The target is ureidoglycolate hydrolase from Alphaproteobacteria.

Target sequence: MMQSVAIQSGISSDRFAPYGAIIDRPAQPGDRAFYSRWLGGEGLEPVFHVNNVPMTTMPALVNRLERHPHAAQCFVPLDVSRYLITVAPSRPDGSPDLEQVETFLVPGTLGVVYAPGVWHAGISVIDRAGAFAVLMWRGANDDDVFTDISPLQLMTEEGQV

Starting binder sequence: MTLYEEYLKTLSPKDQKSARKRFKIFAKVNIGLGLIKASDDYKNSPTFMRNFIDYFAQVRAAQ

The two are predicted to dock like this:
């Protein structure tokens, strides 16, 4: 039987804190918000590129996770309506803890930072295709680590009742 | 007869049973995300049905 993950319709800093940070404007116009503590990596170089992501037909199936052990990865929407992010913590042996997978529906007005080593799926955009600015320090032999998983179906919470 | 019903007729009885279960899920998720309305005539939408057929193929390939 295919395992399901409920799509959480809101993302908050508290809920996302184990995985990284939400990139958001500060509450007051004129202020700045800083995410510099996430940036960098010893011996690594910044890579800043733009992904143009095709729309995902829902429900999405997630059958592969990835992690970046040596650097955080930032995604900043440029032209995105809504998108889905799927994350999981690591078990003690380093594999993804599939009993703790979370999926968030994120408005295109918010970006995200994945902390170093956090398991995540590729971003799914909904409503329409969308583009992200992507920043990550790279240069290690194992910048990208992948694992195949038994498929997870992303479900609305109403679909669970 | 809807496009959905026409599609089901192309499948074996075993696959028809699976497709009916998966179609309920497919419709429920798309309604829940606001991508369609429950009142839409989505069983007769060529685009919606093409997307369902693709989804169902993915589900079968994943098993």
């Amino acid at each position: 039987m295919m395992q399901s993950v409920a799509i959480q319709s809101g993302i908050s800093s508290d809920r996302f804190a184990p995985y990284g940070a939400i990139i958001d404007r500060p509450a007051q116009p004129g202020d700045r918000a800083f995410y510099s503590r996430w940036l960098g990596g010893e011996g690594l170089e910044p890579v800043f590129h733009v992904n143009n992501v095709p729309m995902t037909t829902m429900p999405a199936l997630v059958n592969r996770l990835e992690r970046h052990p040596h650097a955080a990865q930032c995604f900043v929407p440029l032209d995105v309506s809504r998108y889905l992010i799927t994350v999981a913590p690591s078990r003690p042996d380093g594999s993804p803890d599939l009993e703790q997978v979370e999926t968030f529906l994120v408005p295109g007005t918010l970006g995200v930072v994945y902390a170093p080593g956090v398991w995540h799926a590729g971003i799914s955009v909904i409503d329409r295709a969308g583009a992200f600015a992507v920043l990550m320090w790279r240069g290690a032999n194992d910048d990208d680590v992948f694992t195949d998983i038994s498929p997870l179906q992303l479900m609305t919470e109403e679909g669970q009742v | 007869m809807t496009l959905y019903e026409e599609y089901l007729k192309t499948l074996s009885p075993k696959d028809q049973k699976s497709a009916r279960k998966r179609f309920k899920i497919f419709a429920k998720v798309n309604i829940g995300l606001g991508l369609i309305k429950a009142s839409d005539d989505y069983k007769n939408s060529p685009t919606f049905m093409r997307n369902f057929i693709d989804y169902f193929a993915q589900v079968r390939a994943a098993q």

None of these binders has been made or assayed, so every structure and binding effect described here is computed.

## Variant 1: position 47

Swapped into the starting binder, valine in place of Thr47 is predicted to leave binding unchanged. The change trades a hydroxyl for a methyl group in helix 3, where neither side chain keeps contact with the target. The starting binder remains the current lead.

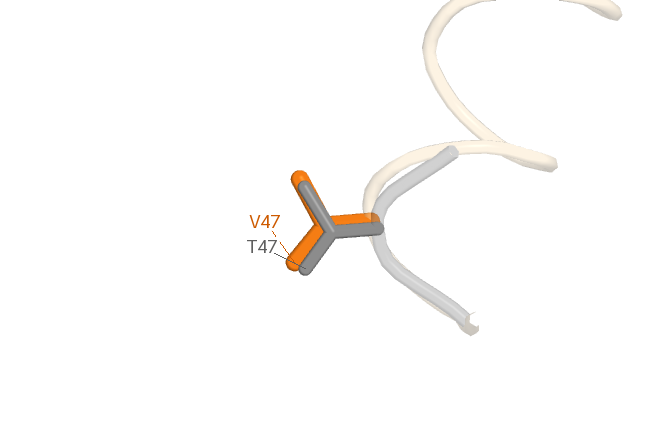
Valine in place of Thr47, with the old side chain gray and the new one orange; target residues, blue in these close-ups, are too distant to appear. Only one of the repeated predictions is pictured each time, with dashes for its possible hydrogen bonds; the text counts only contacts that most of the models share.

## Variant 2: position 26

With histidine in place of Phe26, affinity is estimated to be higher than that of the current lead. From helix 2, phenylalanine lies against the target's Met58 and Pro59. Histidine keeps only the proline, while the binder's Ile25 gains contact with target Gln153. The smaller ring may let the helix settle more comfortably. This variant becomes the current lead.

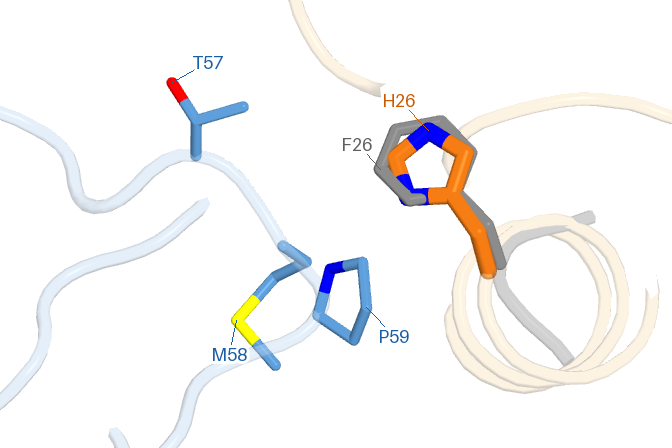
Histidine in place of Phe26, beside target Thr57, Met58 and Pro59.

## Variant 3: position 43

If glutamate in place of Lys43 is tested, it should come out level with the current lead. The change reverses a charge, but neither version of this loop residue has a lasting partner on the target. Lys43 stays.

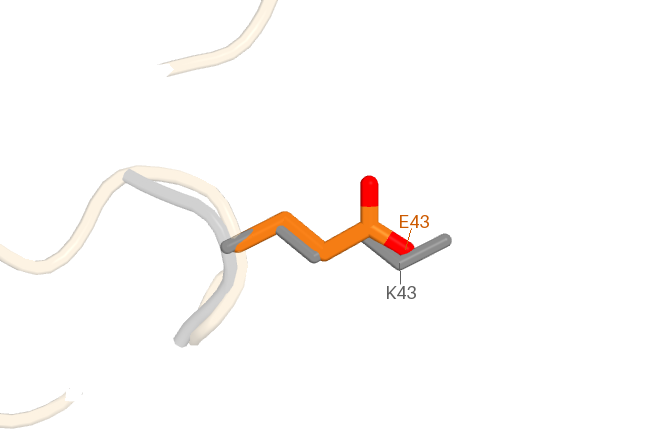
Glutamate in place of Lys43, with no target residue nearby.

## Variant 4: position 47

Given valine in place of Thr47, this time alongside His26, the binder is expected to bind as before. The position still lies away from the interface, and the change is not kept.

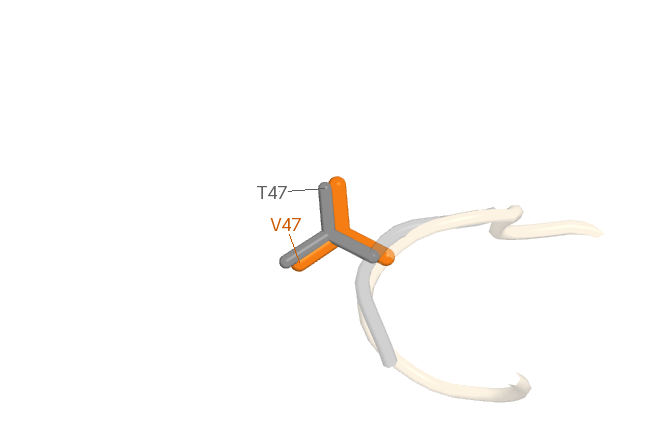
Valine in place of Thr47, with the target out of range.

## Variant 5: position 29

Introducing glutamine in place of Val29 is predicted to impair binding. Valine nestles among the target's Met58, Pro59 and Met155, and without it the binder cannot be placed reliably. A longer side chain ending in a polar amide probably suits this nonpolar patch poorly. Val29 stays.

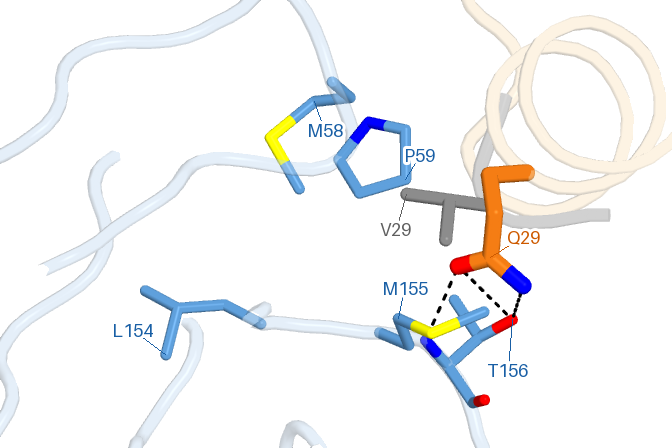
Glutamine in place of Val29, near target Met58, Pro59, Met155 and Thr156.

## Variant 6: positions 25 and 59

With tyrosine in place of Ile25 and glycine in place of Val59, estimated affinity falls below that of the current lead. Ile25 rests on the target's Gln153 and Met155, while the binder's Val59 grazes target Met2 and Leu61. The variant's binding position is uncertain. Tyrosine may be too bulky, or glycine may loosen helix 3. Neither is kept.

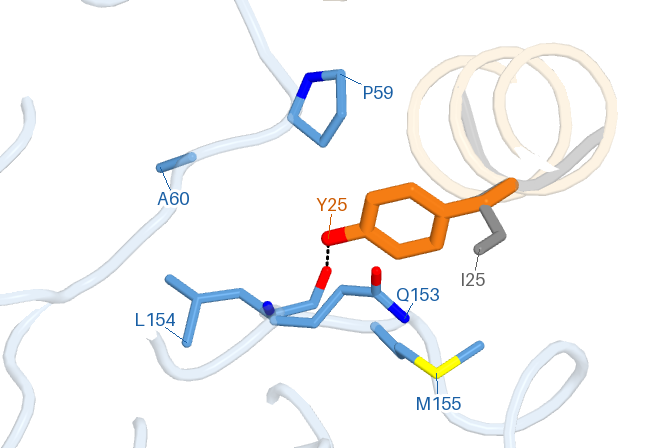
Tyrosine in place of Ile25, near target Pro59, Gln153 and Met155.

## Variant 7: positions 26 and 34

A variant with methionine in place of His26 and phenylalanine in place of Gly34 should come out far behind the current lead. His26 touches the target's Pro59, whereas Gly34, in the loop after helix 2, has no regular partner. No dependable complex emerges. The loop may need glycine's flexibility, but the two effects cannot be separated, and both changes are dropped.

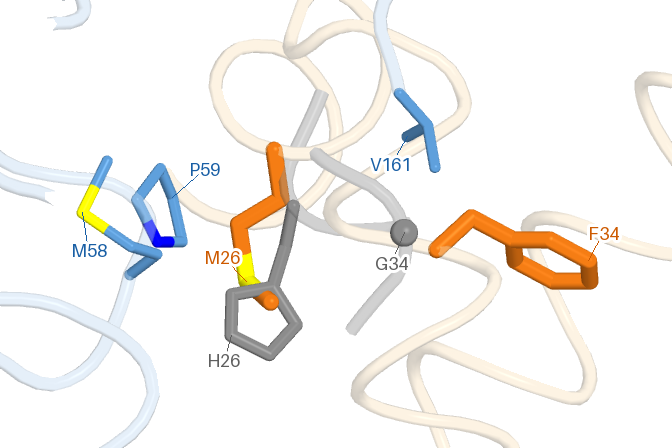
Methionine in place of His26 and phenylalanine in place of Gly34, overlaid on the earlier pose near target Met58, Pro59 and Val161.

## Variant 8: position 34

Carrying proline in place of Gly34, the binder is predicted to bind far less readily. Its placement again becomes unclear, although no steady contact of the glycine is at stake. Glycine can adopt backbone angles that proline and phenylalanine resist, and may thereby position the binder's Leu33 and Leu35 against target Met58. Gly34 stays.

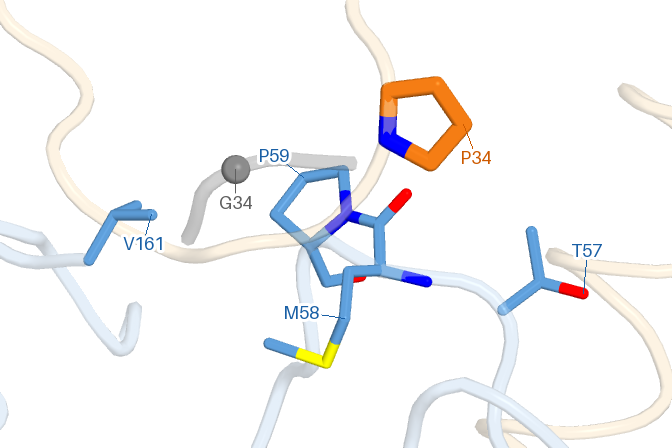
Proline in place of Gly34, overlaid on the earlier pose near target Thr57, Met58, Pro59 and Val161.

## Variant 9: position 22

Swapped into the current lead, tyrosine in place of Arg22 boosts predicted binding. Arginine reaches from helix 2 to hydrogen-bond with the target's Gln153, while tyrosine only brushes target Met2. These contacts do not explain the gain, though they suggest that the hydrogen bond is dispensable. This variant becomes the current lead.

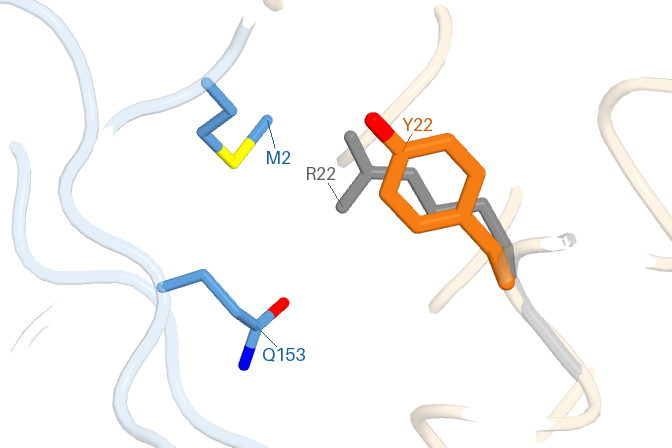
Tyrosine in place of Arg22, with target Met2 and Gln153.

## Variant 10: positions 25, 28 and 33

With leucine in place of Ile25, threonine in place of Lys28 and phenylalanine in place of Leu33, affinity is estimated to be far lower than the current lead's. Ile25 meets the target's Gln153 and Met155, and Lys28 skims target Met155, Thr156 and Glu158. Leu33 fits against target Met58, Ile126 and Thr156, with its backbone hydrogen-bonded to target Arg82. The variant finds no convincing fit. A rigid ring could crowd the Leu33 site, but any of the changes may contribute, and none is kept.

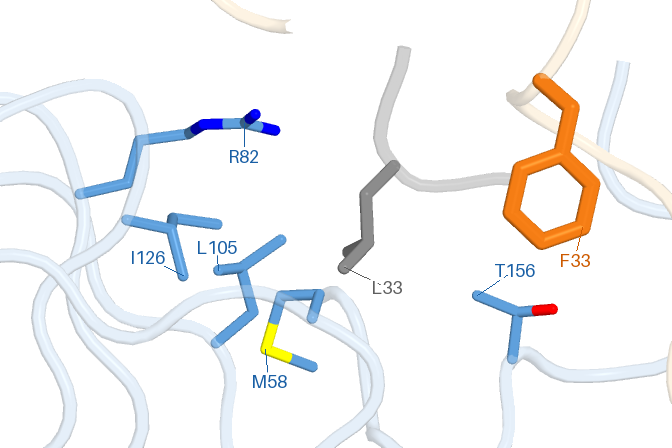
Phenylalanine in place of Leu33, overlaid on the earlier pose among target Met58, Arg82, Leu105, Ile126 and Thr156.

## Variant 11: position 15

If glutamate in place of Asp15 is tested, it should roughly match the current lead. The change preserves the charge and slightly lengthens a helix 2 side chain that does not engage the target in either form. Asp15 stays.

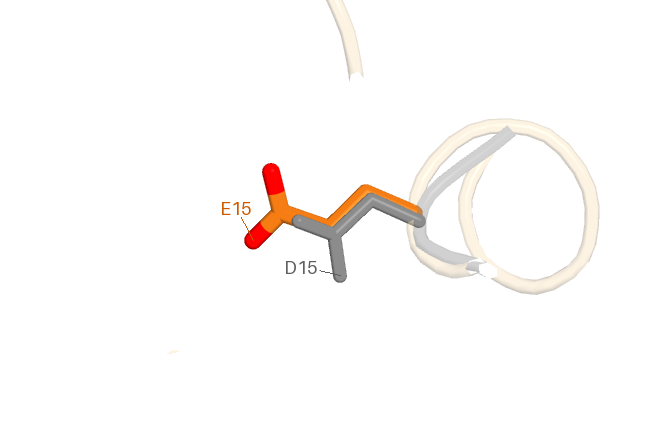
Glutamate in place of Asp15, with no target residue in view.

## Variant 12: positions 55 and 59

Given isoleucine in place of Tyr55 and leucine in place of Val59, the binder is expected to bind far less readily, and its modelled position is unreliable. Tyr55 spans the target's Pro59, Leu61 and Gln153 and hydrogen-bonds to the glutamine. Isoleucine offers neither the broad ring nor the hydroxyl. That loss is the likelier cause, since Val59 makes only glancing contact, but it is not isolated. Both changes are dropped.

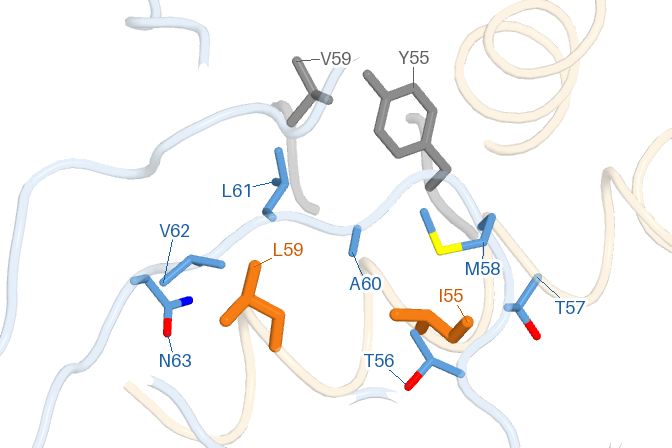
Isoleucine in place of Tyr55 and leucine in place of Val59, overlaid on the earlier pose near target Thr57, Met58 and Leu61.

## Variant 13: positions 47, 49 and 50

Together, valine in place of Thr47, isoleucine in place of Met49 and lysine in place of Arg50 improve predicted binding. None of these helix 3 positions holds a target contact before or after, so any benefit is presumably indirect, perhaps through the binder's own fold. Val47 alone made no clear difference earlier, which points to the other changes or to the combination. All three enter the current lead.

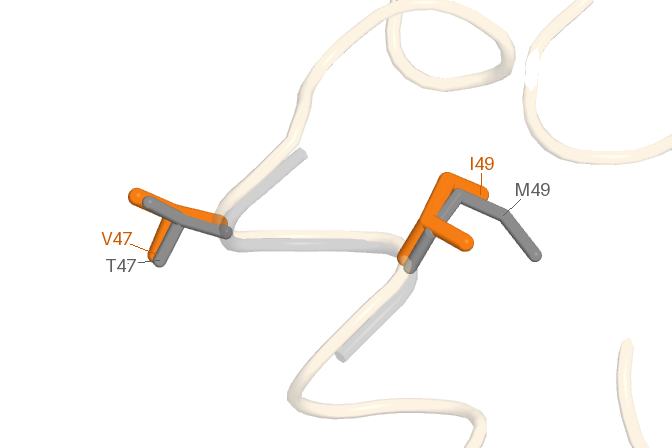
Valine in place of Thr47 and isoleucine in place of Met49, with no target residue close by.

## Variant 14: positions 14 and 25

With glutamate in place of Lys14 and glutamine in place of Ile25, estimated affinity is lower than that of the current lead. Position 14 stays clear of the target. Gln25 still touches target Met155 and replaces isoleucine's packing against target Gln153 with a hydrogen bond, while the binder's Val59 settles onto target Met2. The new bond may not repay the loss of nonpolar surface, although the charge reversal could also matter. Neither change is kept.

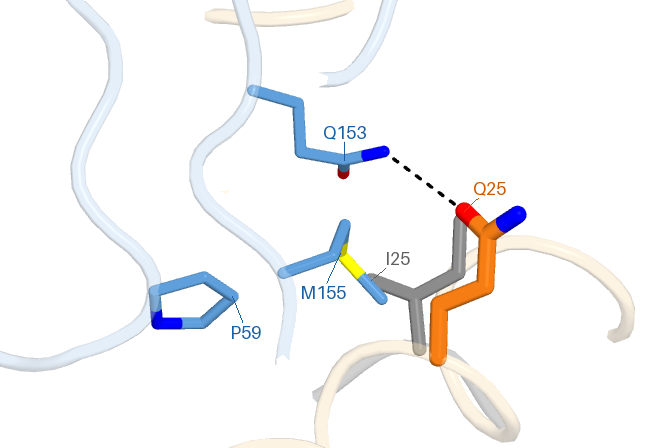
Glutamine in place of Ile25, beside target Pro59, Gln153 and Met155.

## Variant 15: positions 21, 22 and 26

A variant with glutamate in place of Lys21, phenylalanine in place of Tyr22 and leucine in place of His26 should finish far behind the current lead. Lys21 and Tyr22 lightly touch the target's Met1 and Met2, respectively, and His26 lies on target Pro59. The changes reverse a charge, remove a hydroxyl and add a branched side chain along helix 2. With no trustworthy complex to inspect, the cause is unresolved, and all are dropped.

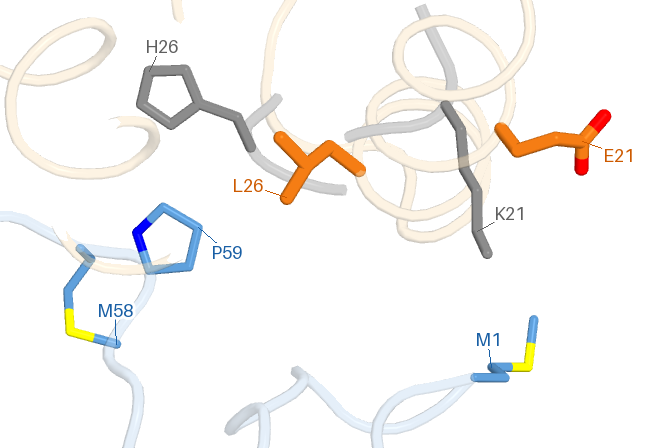
Glutamate in place of Lys21 and leucine in place of His26, overlaid on the earlier pose near target Met1, Met58 and Pro59.

## Variant 16: positions 55, 58 and 62

Carrying leucine in place of Tyr55, glutamate in place of Gln58 and glycine in place of Ala62, the binder is predicted to bind much less readily. Leu55 touches target Thr57 and gives up all of tyrosine's contacts, including the hydrogen bond. The binder's position 58 loses its light touch on target Leu61, and position 62 leaves target Pro151. A new backbone hydrogen bond from binder Gly32 to target Val161 apparently cannot offset this release of helix 3. The current lead stands.

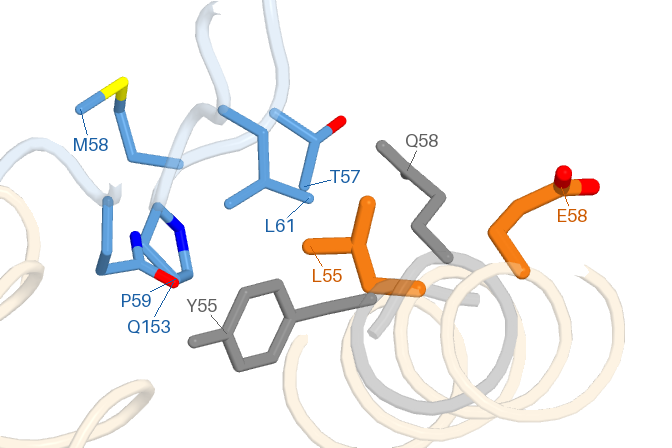
Leucine in place of Tyr55 and glutamate in place of Gln58, near target Thr57, Pro59, Leu61 and Gln153.

## Variant 17: positions 30, 35 and 55

Swapped in together, aspartate in place of Asn30, valine in place of Leu35 and phenylalanine in place of Tyr55 severely impair predicted binding, leaving the binder's placement in doubt. Asn30 hydrogen-bonds to the backbone of target Met58, and aspartate cannot act as a donor as the amide can. Valine has less reach than Leu35 toward that same methionine, and phenylalanine lacks a hydroxyl for target Gln153. Each is a plausible cause, and none is kept.

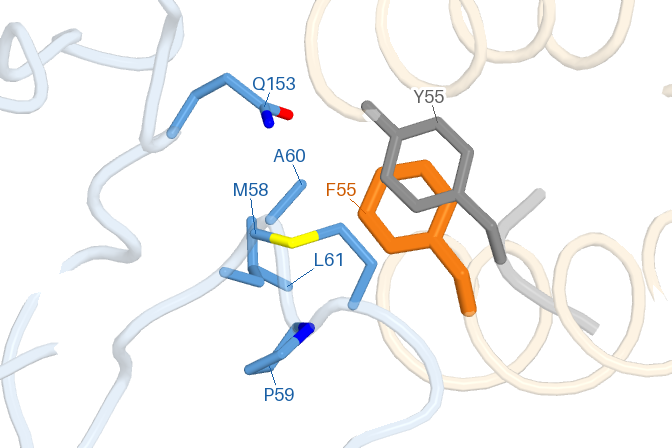
Phenylalanine in place of Tyr55, near target Pro59, Leu61 and Gln153.

## Variant 18: positions 26 and 57

With alanine in place of His26 and lysine in place of Ala57, affinity is estimated to exceed that of the current lead. Alanine still reaches the target's Pro59, and the binder's Asn30 now also packs against target Met58. A small side chain may allow helix 2 a closer fit. The binder's position 57 has no steady contact either way, though an indirect contribution is possible. Both changes enter the current lead.

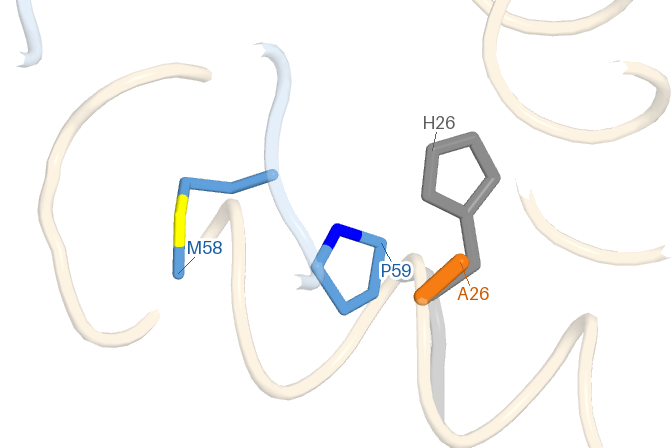
Alanine in place of His26, beside target Met58 and Pro59.

## Variant 19: positions 26 and 57

If phenylalanine in place of Ala26 and aspartate in place of Lys57 are tested together, they should come out far behind the current lead. The ring touches target Met58 as well as Pro59, and the binder's Gln58 and Val59 pack against target Leu61 and Met2. However, the binder's Ile25 loses target Gln153, Asn30 loses its packing on target Met58, and the Lys28 backbone loses a hydrogen bond to target Thr156. The ring probably props helix 2 away, consistent with variant 2, although Asp57 may contribute without touching the target. Neither change is kept.

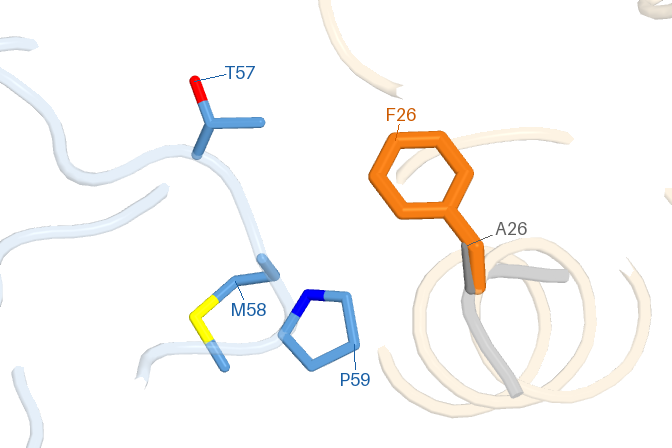
Phenylalanine in place of Ala26, beside target Thr57, Met58 and Pro59.

## What the target favors

Variant 18 is the best design overall, with a confidently modelled interface and far better predicted binding than the starting binder. It carries Tyr22, Ala26, Val47, Ile49, Lys50 and Lys57.

Final binder sequence: MTLYEEYLKTLSPKDQKSARKYFKIAAKVNIGLGLIKASDDYKNSPVFIKNFIDYFKQVRAAQ

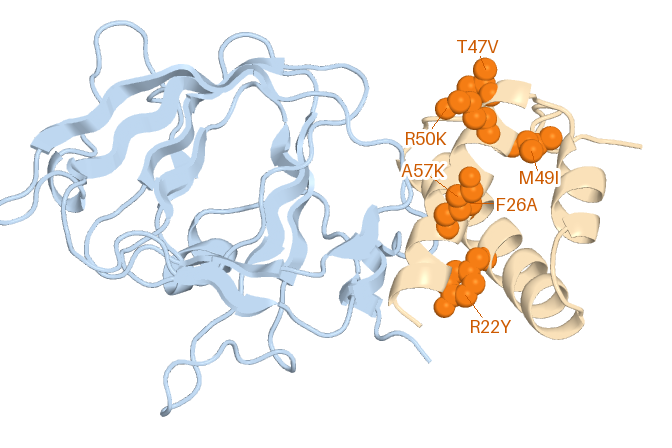
The final complex, with the target pale blue, the binder pale orange and the side chains that differ from the start shown as orange spheres.

The predictions favor a close, largely nonpolar fit of helix 2 around the target's Met58, Pro59 and Met155. On the binder, this means aliphatic side chains at Ile25, Val29 and Leu33, supported by Leu35 in the loop, and a small residue at position 26. Hydrogen bonds join binder Asn30 to the backbone of target Met58, and the backbones of binder Lys28 and Leu33 to target Thr156 and Arg82. Tyrosine is preferred to arginine at binder position 22, for reasons the contacts leave open.

In helix 3, the predictions favor Tyr55, whose ring covers target Pro59 and Leu61 and whose hydroxyl can bond to target Gln153. The binder's Asn51 and Ala62 flank it, meeting target Thr57 and Pro151.

The clearest things to avoid in the binder are glutamine at position 29, phenylalanine at 26 and proline at 34, where glycine appears to shape the loop. Replacing Ile25, Asn30, Leu33, Leu35 or Tyr55 also looks risky, though that evidence comes only from combined changes.